The target is a DUF302 domain-containing protein from Planotetraspora, possibly a single domain of the full protein. The site is a largely helical surface where nonpolar side chains lie among charged ones.

Target sequence: MSDLEKRISAYGHAETVRRLEQEIGSRGATIYGRVDHAANAVSAGMRMPPTVVLIFGNPRGGTLIMQSAPAAAYDLPLRVLVREAGPEVLVEYRRPELLAAAFGLTAEAVAPLHVIDEIVLAATAPPSPEGRD

The starting design, an 88-residue minibinder: MRREGLTREERREERRRMRRKPFRYFIRFMRFLVRQEPDRELVIAYLRDVYIPYYPELVRRLVRYFRKERRTARDKAEILRLLDERER

Predicted starting complex, target first:
Amino acid sequence: MSDLEKRISAYGHAETVRRLEQEIGSRGATIYGRVDHAANAVSAGMRMPPTVVLIFGNPRGGTLIMQSAPAAAYDLPLRVLVREAGPEVLVEYRRPELLAAAFGLTAEAVAPLHVIDEIVLAATAPPSPEGRD
Amino acid sequence: MRREGLTREERREERRRMRRKPFRYFIRFMRFLVRQEPDRELVIAYLRDVYIPYYPELVRRLVRYFRKERRTARDKAEILRLLDERER
Repeated sequence: MSDLEKRISAYGHAETVRRLEQEIGSRGATIYGRVDHAANAVSAGMRMPPTVVLIFGNPRGGTLIMQSAPAAAYDLPLRVLVREAGPEVLVEYRRPELLAAAFGLTAEAVAPLHVIDEIVLAATAPPSPEGRD
Repeated sequence: MRREGLTREERREERRRMRRKPFRYFIRFMRFLVRQEPDRELVIAYLRDVYIPYYPELVRRLVRYFRKERRTARDKAEILRLLDERER
């Protein structure tokens, strides 16, 4: 069983990354970094499909969680993986419940991390014909 | 004047947001923080920076609670009841 939640994106790889960045920013979260594995492979003279990890979060919320469970800093801030898998673009991330289990936190303690569910849903879903707003 | 109260329209907007899924996650985290009793300055800054645009009336009540130098069992029970009522 995978520890990662998985969504198939309605958009291509670059567009999915751009949409994720927009959704993260619109909620006032900070992008702390990007790891572009395919670009890194090219720099080593190798190839792989487009594969990007976005690293993002809210530092105040994260600090409050880590004060309760300092070892959780190993798995924070949030990460989202965007990769091509054949004809599909997959967006993958760890469910907050699994982070809670790994570090002895309650579901209440990791509740704000569920913002990633909304970010990923908004970034990957096709446009709604109605009720978009 | 913004100091004390919200307009009727602002309260209506806050209540609408309270029906959506992100509010449930907010309430759950607030219960956690009430029980954990973390550094009050950190909690207050967090509430003001992240949630006051979405839940201004509720955040003001929470800030009043967390600002107290000494929080009694009654204070804690009252704020937890408030959170329960708002979740419904």

The binder's first helix lies across the target's nonpolar L64, I65, A109 and P112 and reaches its acidic E108 and E118. The second helix meets the target around R60. All structures and binding outcomes here are computed predictions, with no assay behind them. Each round changes the baseline, the best design up to that point.

The first round is Y25→F + L42→Y. Y25, on the first helix, rests against the target's A111 and H114, and L42, on the second, against its T63 and L64. Introducing the pair lowers predicted affinity. F25 keeps the same partners, while Y42 leaves its own for the target's Q67, and binder Q36 gains a hydrogen bond to target S68. The missing hydroxyl or the lost leucine packing could be responsible. The baseline stays.

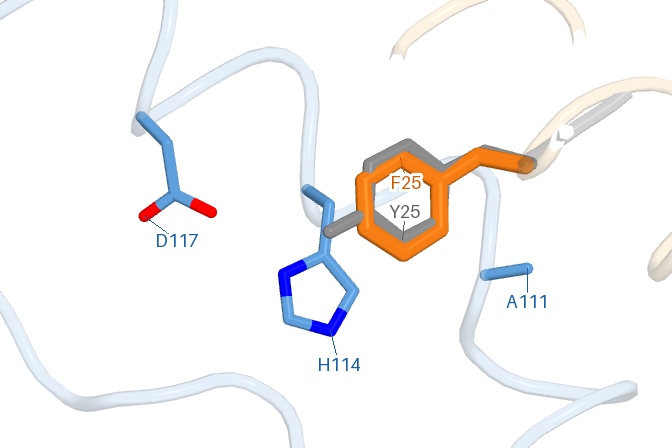
Y25→F near target A111, H114 and D117, with the old side chain gray, the new one orange and target residues blue. The close-ups each come from a single predicted structure, whose polar contacts are dashed; the text follows the consensus of the predictions, so the two can differ.

F29→Y alters a first-helix ring that sits among the target's L64, I65, A109 and P112. If it is applied, predicted binding drops steeply, and the complex has no reliable placement. The only addition is a hydroxyl, which probably finds no partner in these nonpolar surroundings.

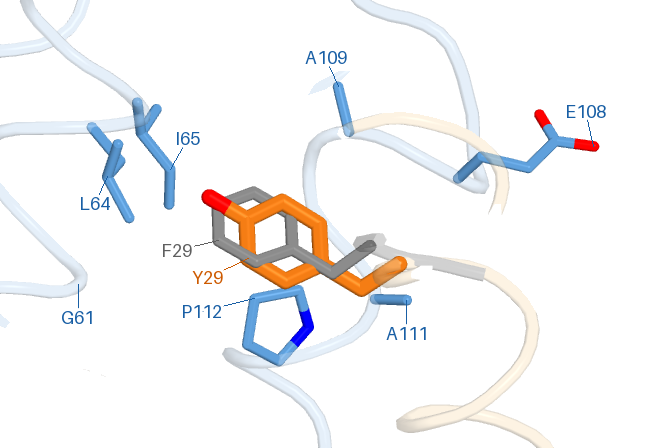
F29→Y among target L64, I65, A109 and P112.

F29→R + L42→E puts charges at that same ring position and at the leucine touching target T63 and L64. In this variant, the modelled association is much weaker than in the baseline, with no dependable binding geometry. Burying a charge is costly, so either change might be enough.

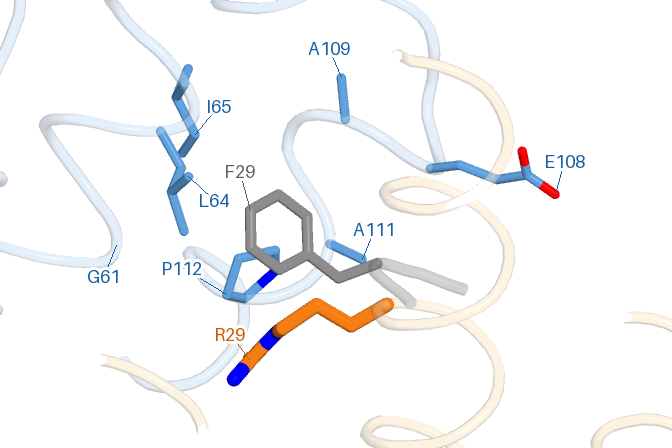
F29→R near target L64, I65 and P112, overlaid on the earlier design's pose.

L33→E replaces a first-helix leucine that leans on the target's L64. It leaves the binder's predicted hold far looser, and the docking becomes uncertain. A carboxylate likely gives up water here and gets nothing back from a leucine neighbor.

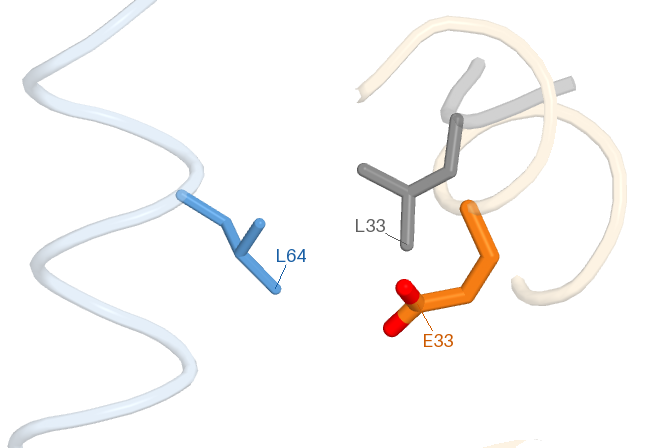
L33→E beside target L64, superimposed on the earlier pose.

F29→L swaps the ring against target L64, I65, A109 and P112 for a branched side chain. The consequence is greatly weakened predicted binding, without a credible pose. Being nonpolar seems insufficient, since leucine lacks the broad, flat face of a ring. F29 stays.

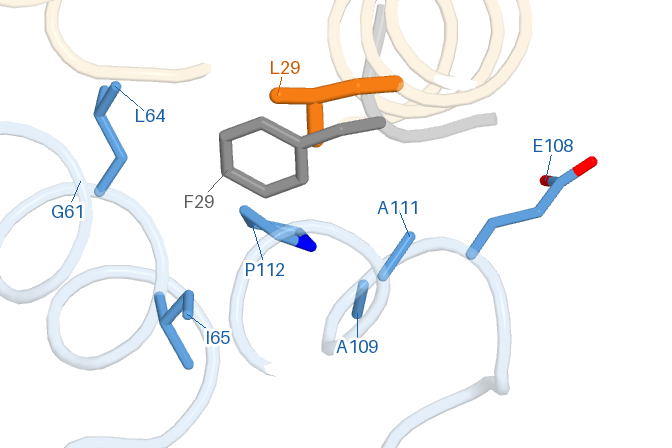
F29→L near target I65, A109 and P112, placed on the earlier pose.

The next round is R31→Q + A45→V + D49→L. R31, on the first helix, only grazes target E108. On the second, A45 and D49 both lie against target R60, and D49 forms a salt bridge with it. Introducing the three sharply lowers predicted affinity and leaves the placement unresolved. Losing the bridge is a plausible cause, though it is not tested alone.

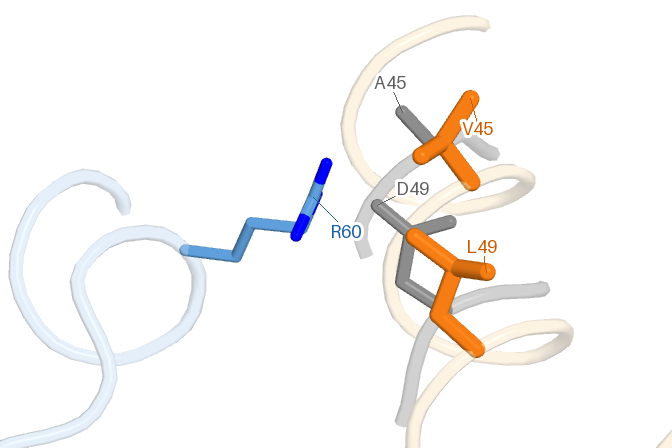
D49→L and A45→V next to target R60.

K21→Y changes a first-helix lysine at the fringe of target E118. If it is applied, predicted binding goes down. The tyrosine makes equally little contact, so packing does not explain the loss. Removing a positive charge near the target's D117 and E118 may matter.

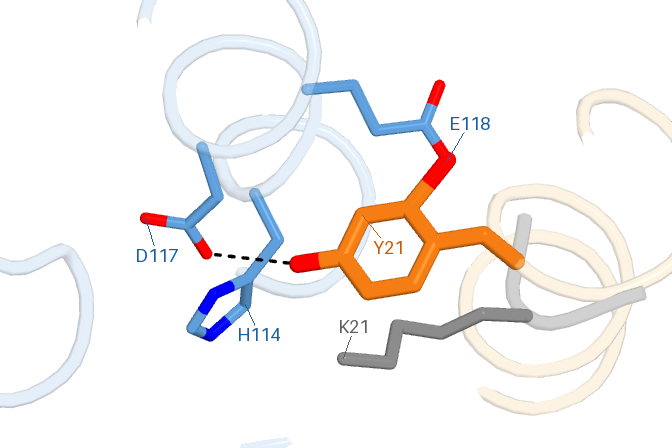
K21→Y near target H114, D117 and E118.

In P22→A + F32→I + Y51→W, the first-helix residues P22 and F32 start against the target's E118 and its E108 and A109, respectively. Y51, on the second helix, skims target P112. The variant's modelled binding is weaker than the baseline's. The binder shifts, with I32 keeping its partners but A22 and W51 making no lasting contact. Binder R8, R11 and E14 reach target P129, P126 and R7, while F29 loses target I65 and R35 loses its salt bridge to target E108. The peripheral gains apparently fail to cover the central losses.

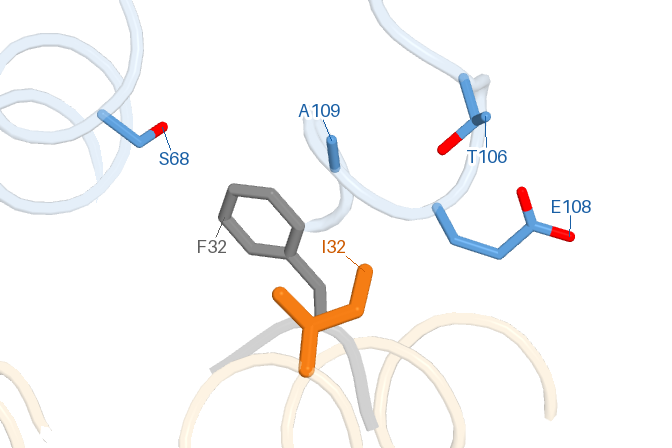
F32→I near target S68, T106, E108 and A109.

F32→L changes only the ring lying over target E108 and A109. It leaves the predicted hold much looser, with no trustworthy arrangement of the chains. A flat ring probably covers the small alanine and the glutamate's carbon stem better than leucine can.

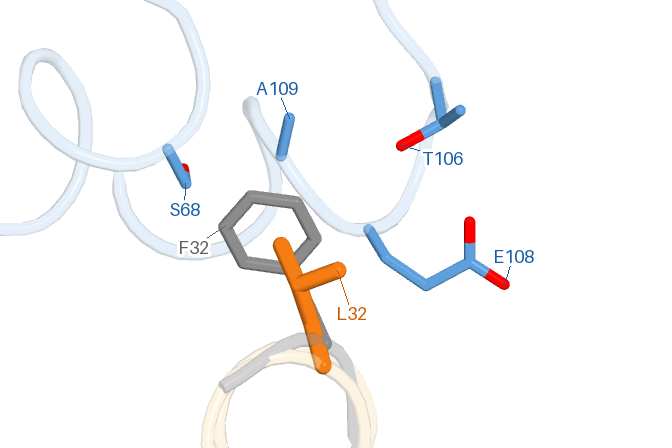
F32→L beside target T106, E108 and A109.

F29→Y + F32→L alters both neighboring rings, which together span the target from L64 and I65 to E108, A109 and P112. The consequence is severely weakened predicted binding and no settled pose. Each change is damaging alone, and neither rescues the other. The starting design remains the baseline.

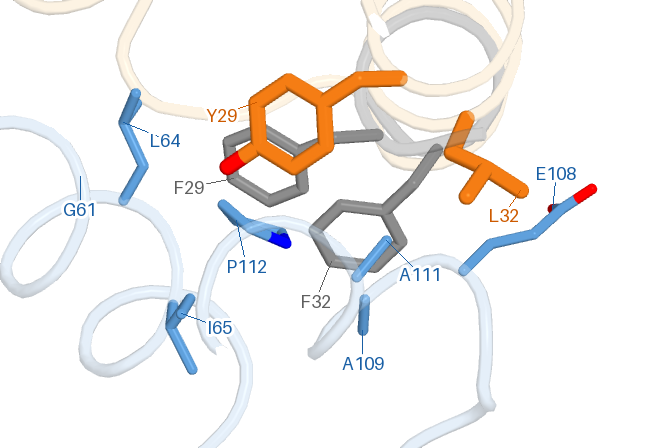
F29→Y and F32→L near target L64, E108 and P112, mapped onto the earlier pose.

R28→D + V50→T changes a first-helix arginine resting on target E108 and a second-helix valine just brushing target N58. Introducing them raises predicted affinity, and the variant becomes the baseline. T50 has valine's shape plus a hydroxyl, which hydrogen-bonds to N58. Binder L42, V43 and Y46 also gain contact with target R60, L64 and N58, respectively. D28 puts a like charge beside E108, so better seating of the second helix is the easier explanation, but neither change is isolated.

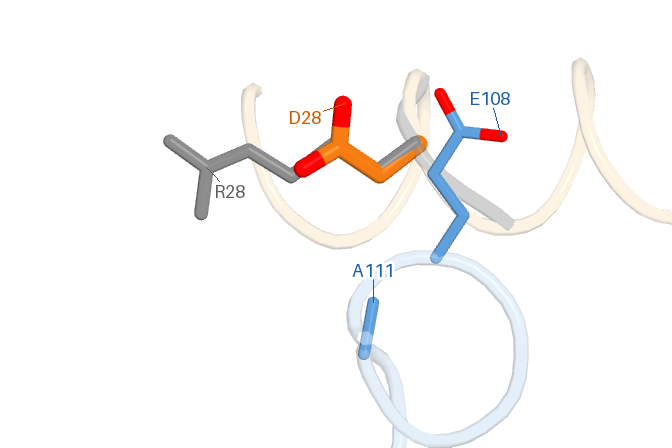
R28→D beside target E108 and A111.

D28→R + F29→R + R35→E involves the aspartate beside target E108, the ring on the nonpolar patch and the first-helix arginine that bridges to E108. If these are applied, predicted binding falls heavily, and no convincing complex forms. Arginine at 29 again accompanies a large loss, and E35 would replace attraction to E108 with repulsion.

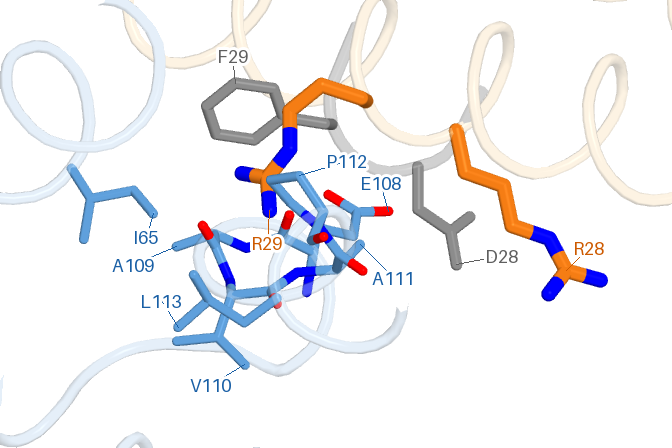
F29→R and D28→R near target I65, E108 and P112, set onto the earlier pose.

A45→K lengthens the small side chain facing target R60. In this variant, the computed association is weaker than in the baseline. K45 still touches R60 but brings a like charge to it. Binder L42 loses target R60 and T63, and V43 loses target L64, suggesting that repulsion or bulk unseats the second helix.

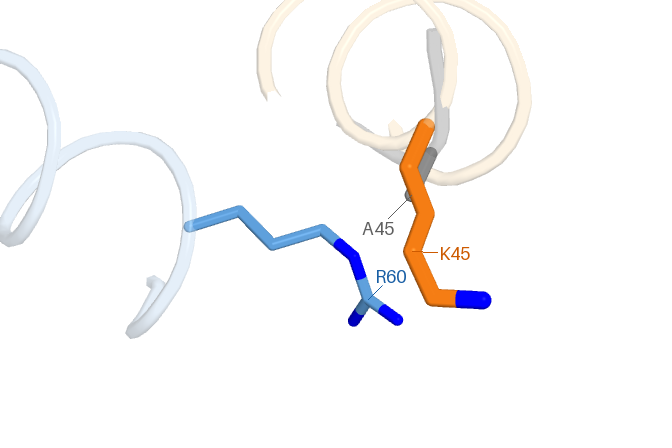
A45→K facing target R60.

R15→F + P22→A + F29→W runs along the first helix. R15 has no persistent partner, P22 touches target E118, and F29 covers target L64, I65, A109 and P112. The set leaves the predicted hold tighter and is carried forward. F15 picks up the target's L121, A122 and A125, while A22 and the larger W29 keep their predecessors' partners. Binder R11 meets target P126, and E14 touches target L121 and bridges to R7, although binder L42, V43 and A45 each shed some contact. A second nonpolar anchor at 15 is an appealing explanation, but the fuller ring at 29 or a more regular helix without proline could contribute.

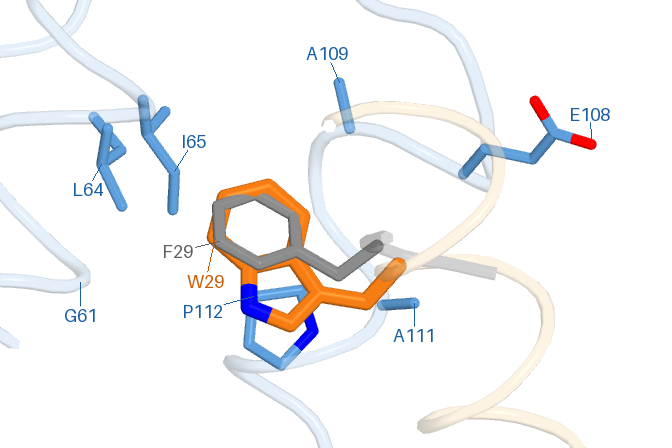
F29→W among target L64, I65, A109 and P112.

F32→L + Y46→K replaces the ring over target E108 and A109 and the second-helix ring against target N58, R60, G61 and L64. The consequence is drastically weakened predicted binding, with the placement in doubt. F32→L already does this alone in an earlier baseline, so the cost of a lysine near R60 cannot be separated out.

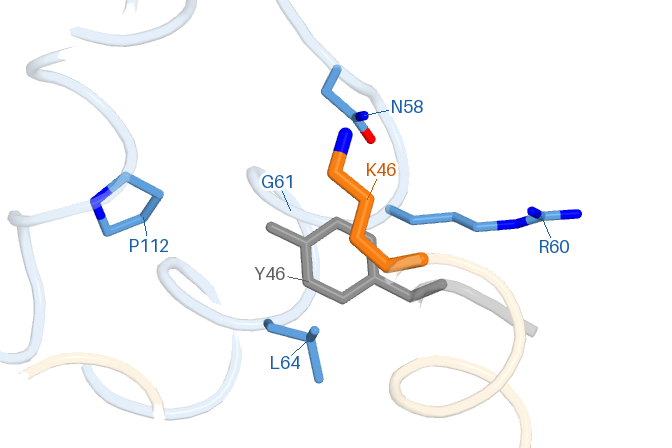
Y46→K near target N58, R60 and L64, overlaid on the earlier pose.

Y54→R changes a second-helix tyrosine that scarcely reaches target R27. Introducing it raises predicted affinity, and it joins the baseline. R54 forms a salt bridge with target E118, which seems to outweigh its closeness to the like-charged R27. Here the gain belongs to a single change.

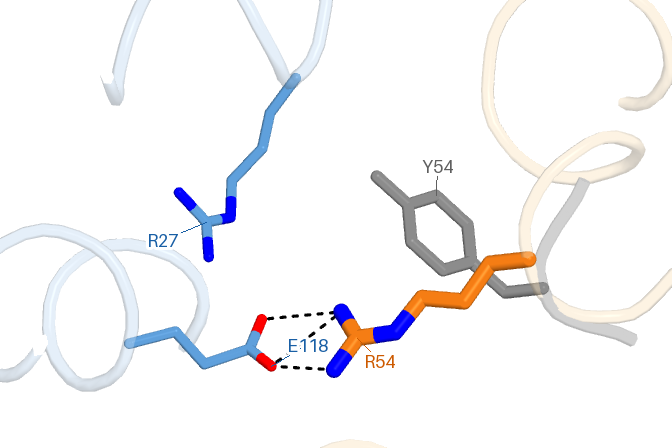
Y54→R with target R27 and E118.

P53→R alters the adjacent residue, which has no regular contact with the target. If it is applied, predicted binding stays about flat. The arginine finds no partner either, suggesting that added charge helps only when it can reach one. The baseline keeps P53.

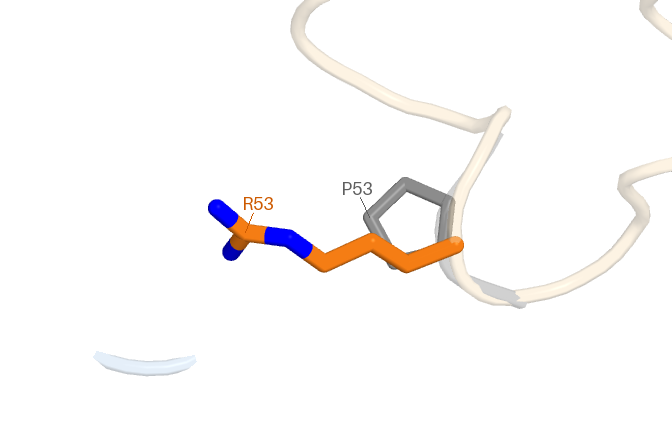
P53→R, with no target residue near enough to draw.

R19→H + D28→R + F32→I returns to the first helix, where R19 has no stable partner, D28 adjoins target E108 and F32 covers target E108 and A109. The variant's modelled binding is far weaker than the baseline's. H19 touches target E118, and R28 and I32 keep the old partners. Binder K21 gains bridges to target E97 and D117, and Y25 reaches target A107. However, Y25 loses its hydrogen bond to target H114, W29 loses I65 and A22 loses E118. Both variants containing I32 pull residue 29 off I65, hinting that F32 helps position the helix.

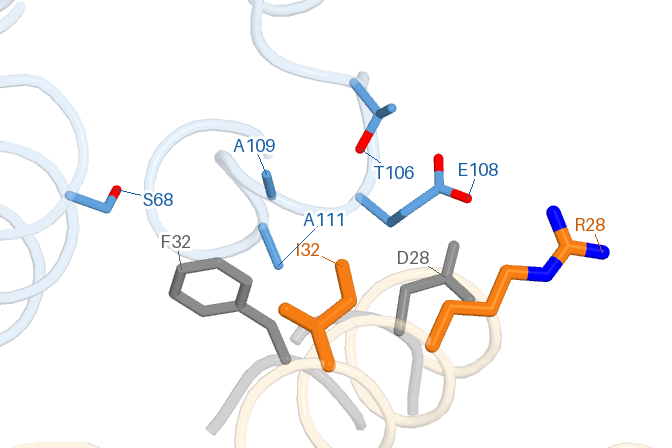
F32→I and D28→R near target E108, A109 and A111.

Y46→A removes the ring against target R60, G61 and L64. It leaves the predicted hold looser, so Y46 stays. A46 hardly reaches R60. Binder L42 and V43 gain contacts nearby, but W29 loses target I65 and A109, and L33 loses target L64. The tyrosine appears to support the first helix's fit as well as making its own contacts.

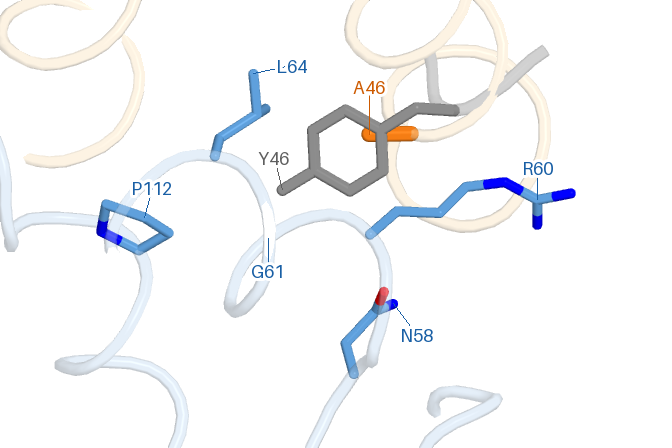
Y46→A near target N58, R60, G61 and L64.

The best design overall carries R15→F + P22→A + R28→D + F29→W + V50→T + Y54→R. It is predicted to bind far better than the start, with a confidently modelled interface.

Final sequence: MRREGLTREERREEFRRMRRKAFRYFIDWMRFLVRQEPDRELVIAYLRDTYIPRYPELVRRLVRYFRKERRTARDKAEILRLLDERER

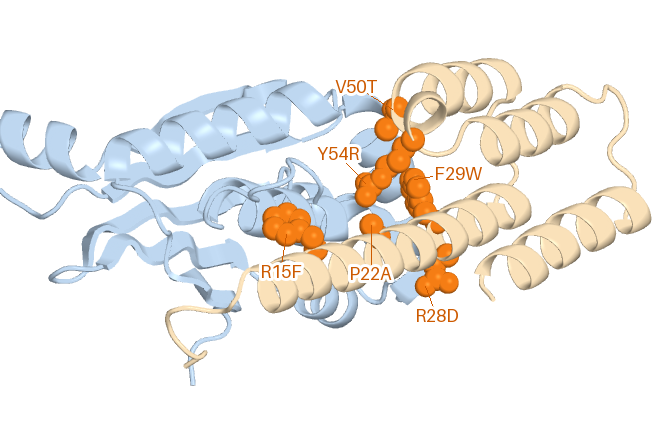
The final complex, with the target pale blue, the binder pale orange and side chains that differ from the start as orange spheres.

The predictions favor a nonpolar, aromatic center. Binder position 29 wants phenylalanine or tryptophan against target L64, I65, A109 and P112. It is backed by F32 over target E108 and A109, L33 on target L64, and Y46 along target R60, G61 and L64. The best design also keeps L42 and Y25 and extends the interface with F15 on target L121, A122 and A125, though these positions are only tested alongside other changes.

Around that center, the predictions favor polar side chains with a partner in reach. Binder R35 pairs with target E108, D49 with R60, E14 with R7, R54 with E118 and T50 with N58. Of these, only R54 has its benefit shown alone. D28 is tolerated beside target E108, with no evidence that it helps by itself.

The predictions disfavor tyrosine, leucine or arginine at binder position 29, smaller aliphatic side chains at 32, an acid at 33, lysine at 45, alanine at 46 and tyrosine in place of K21. New contacts at the rim are expected to be a poor trade when the central rings lose their seating.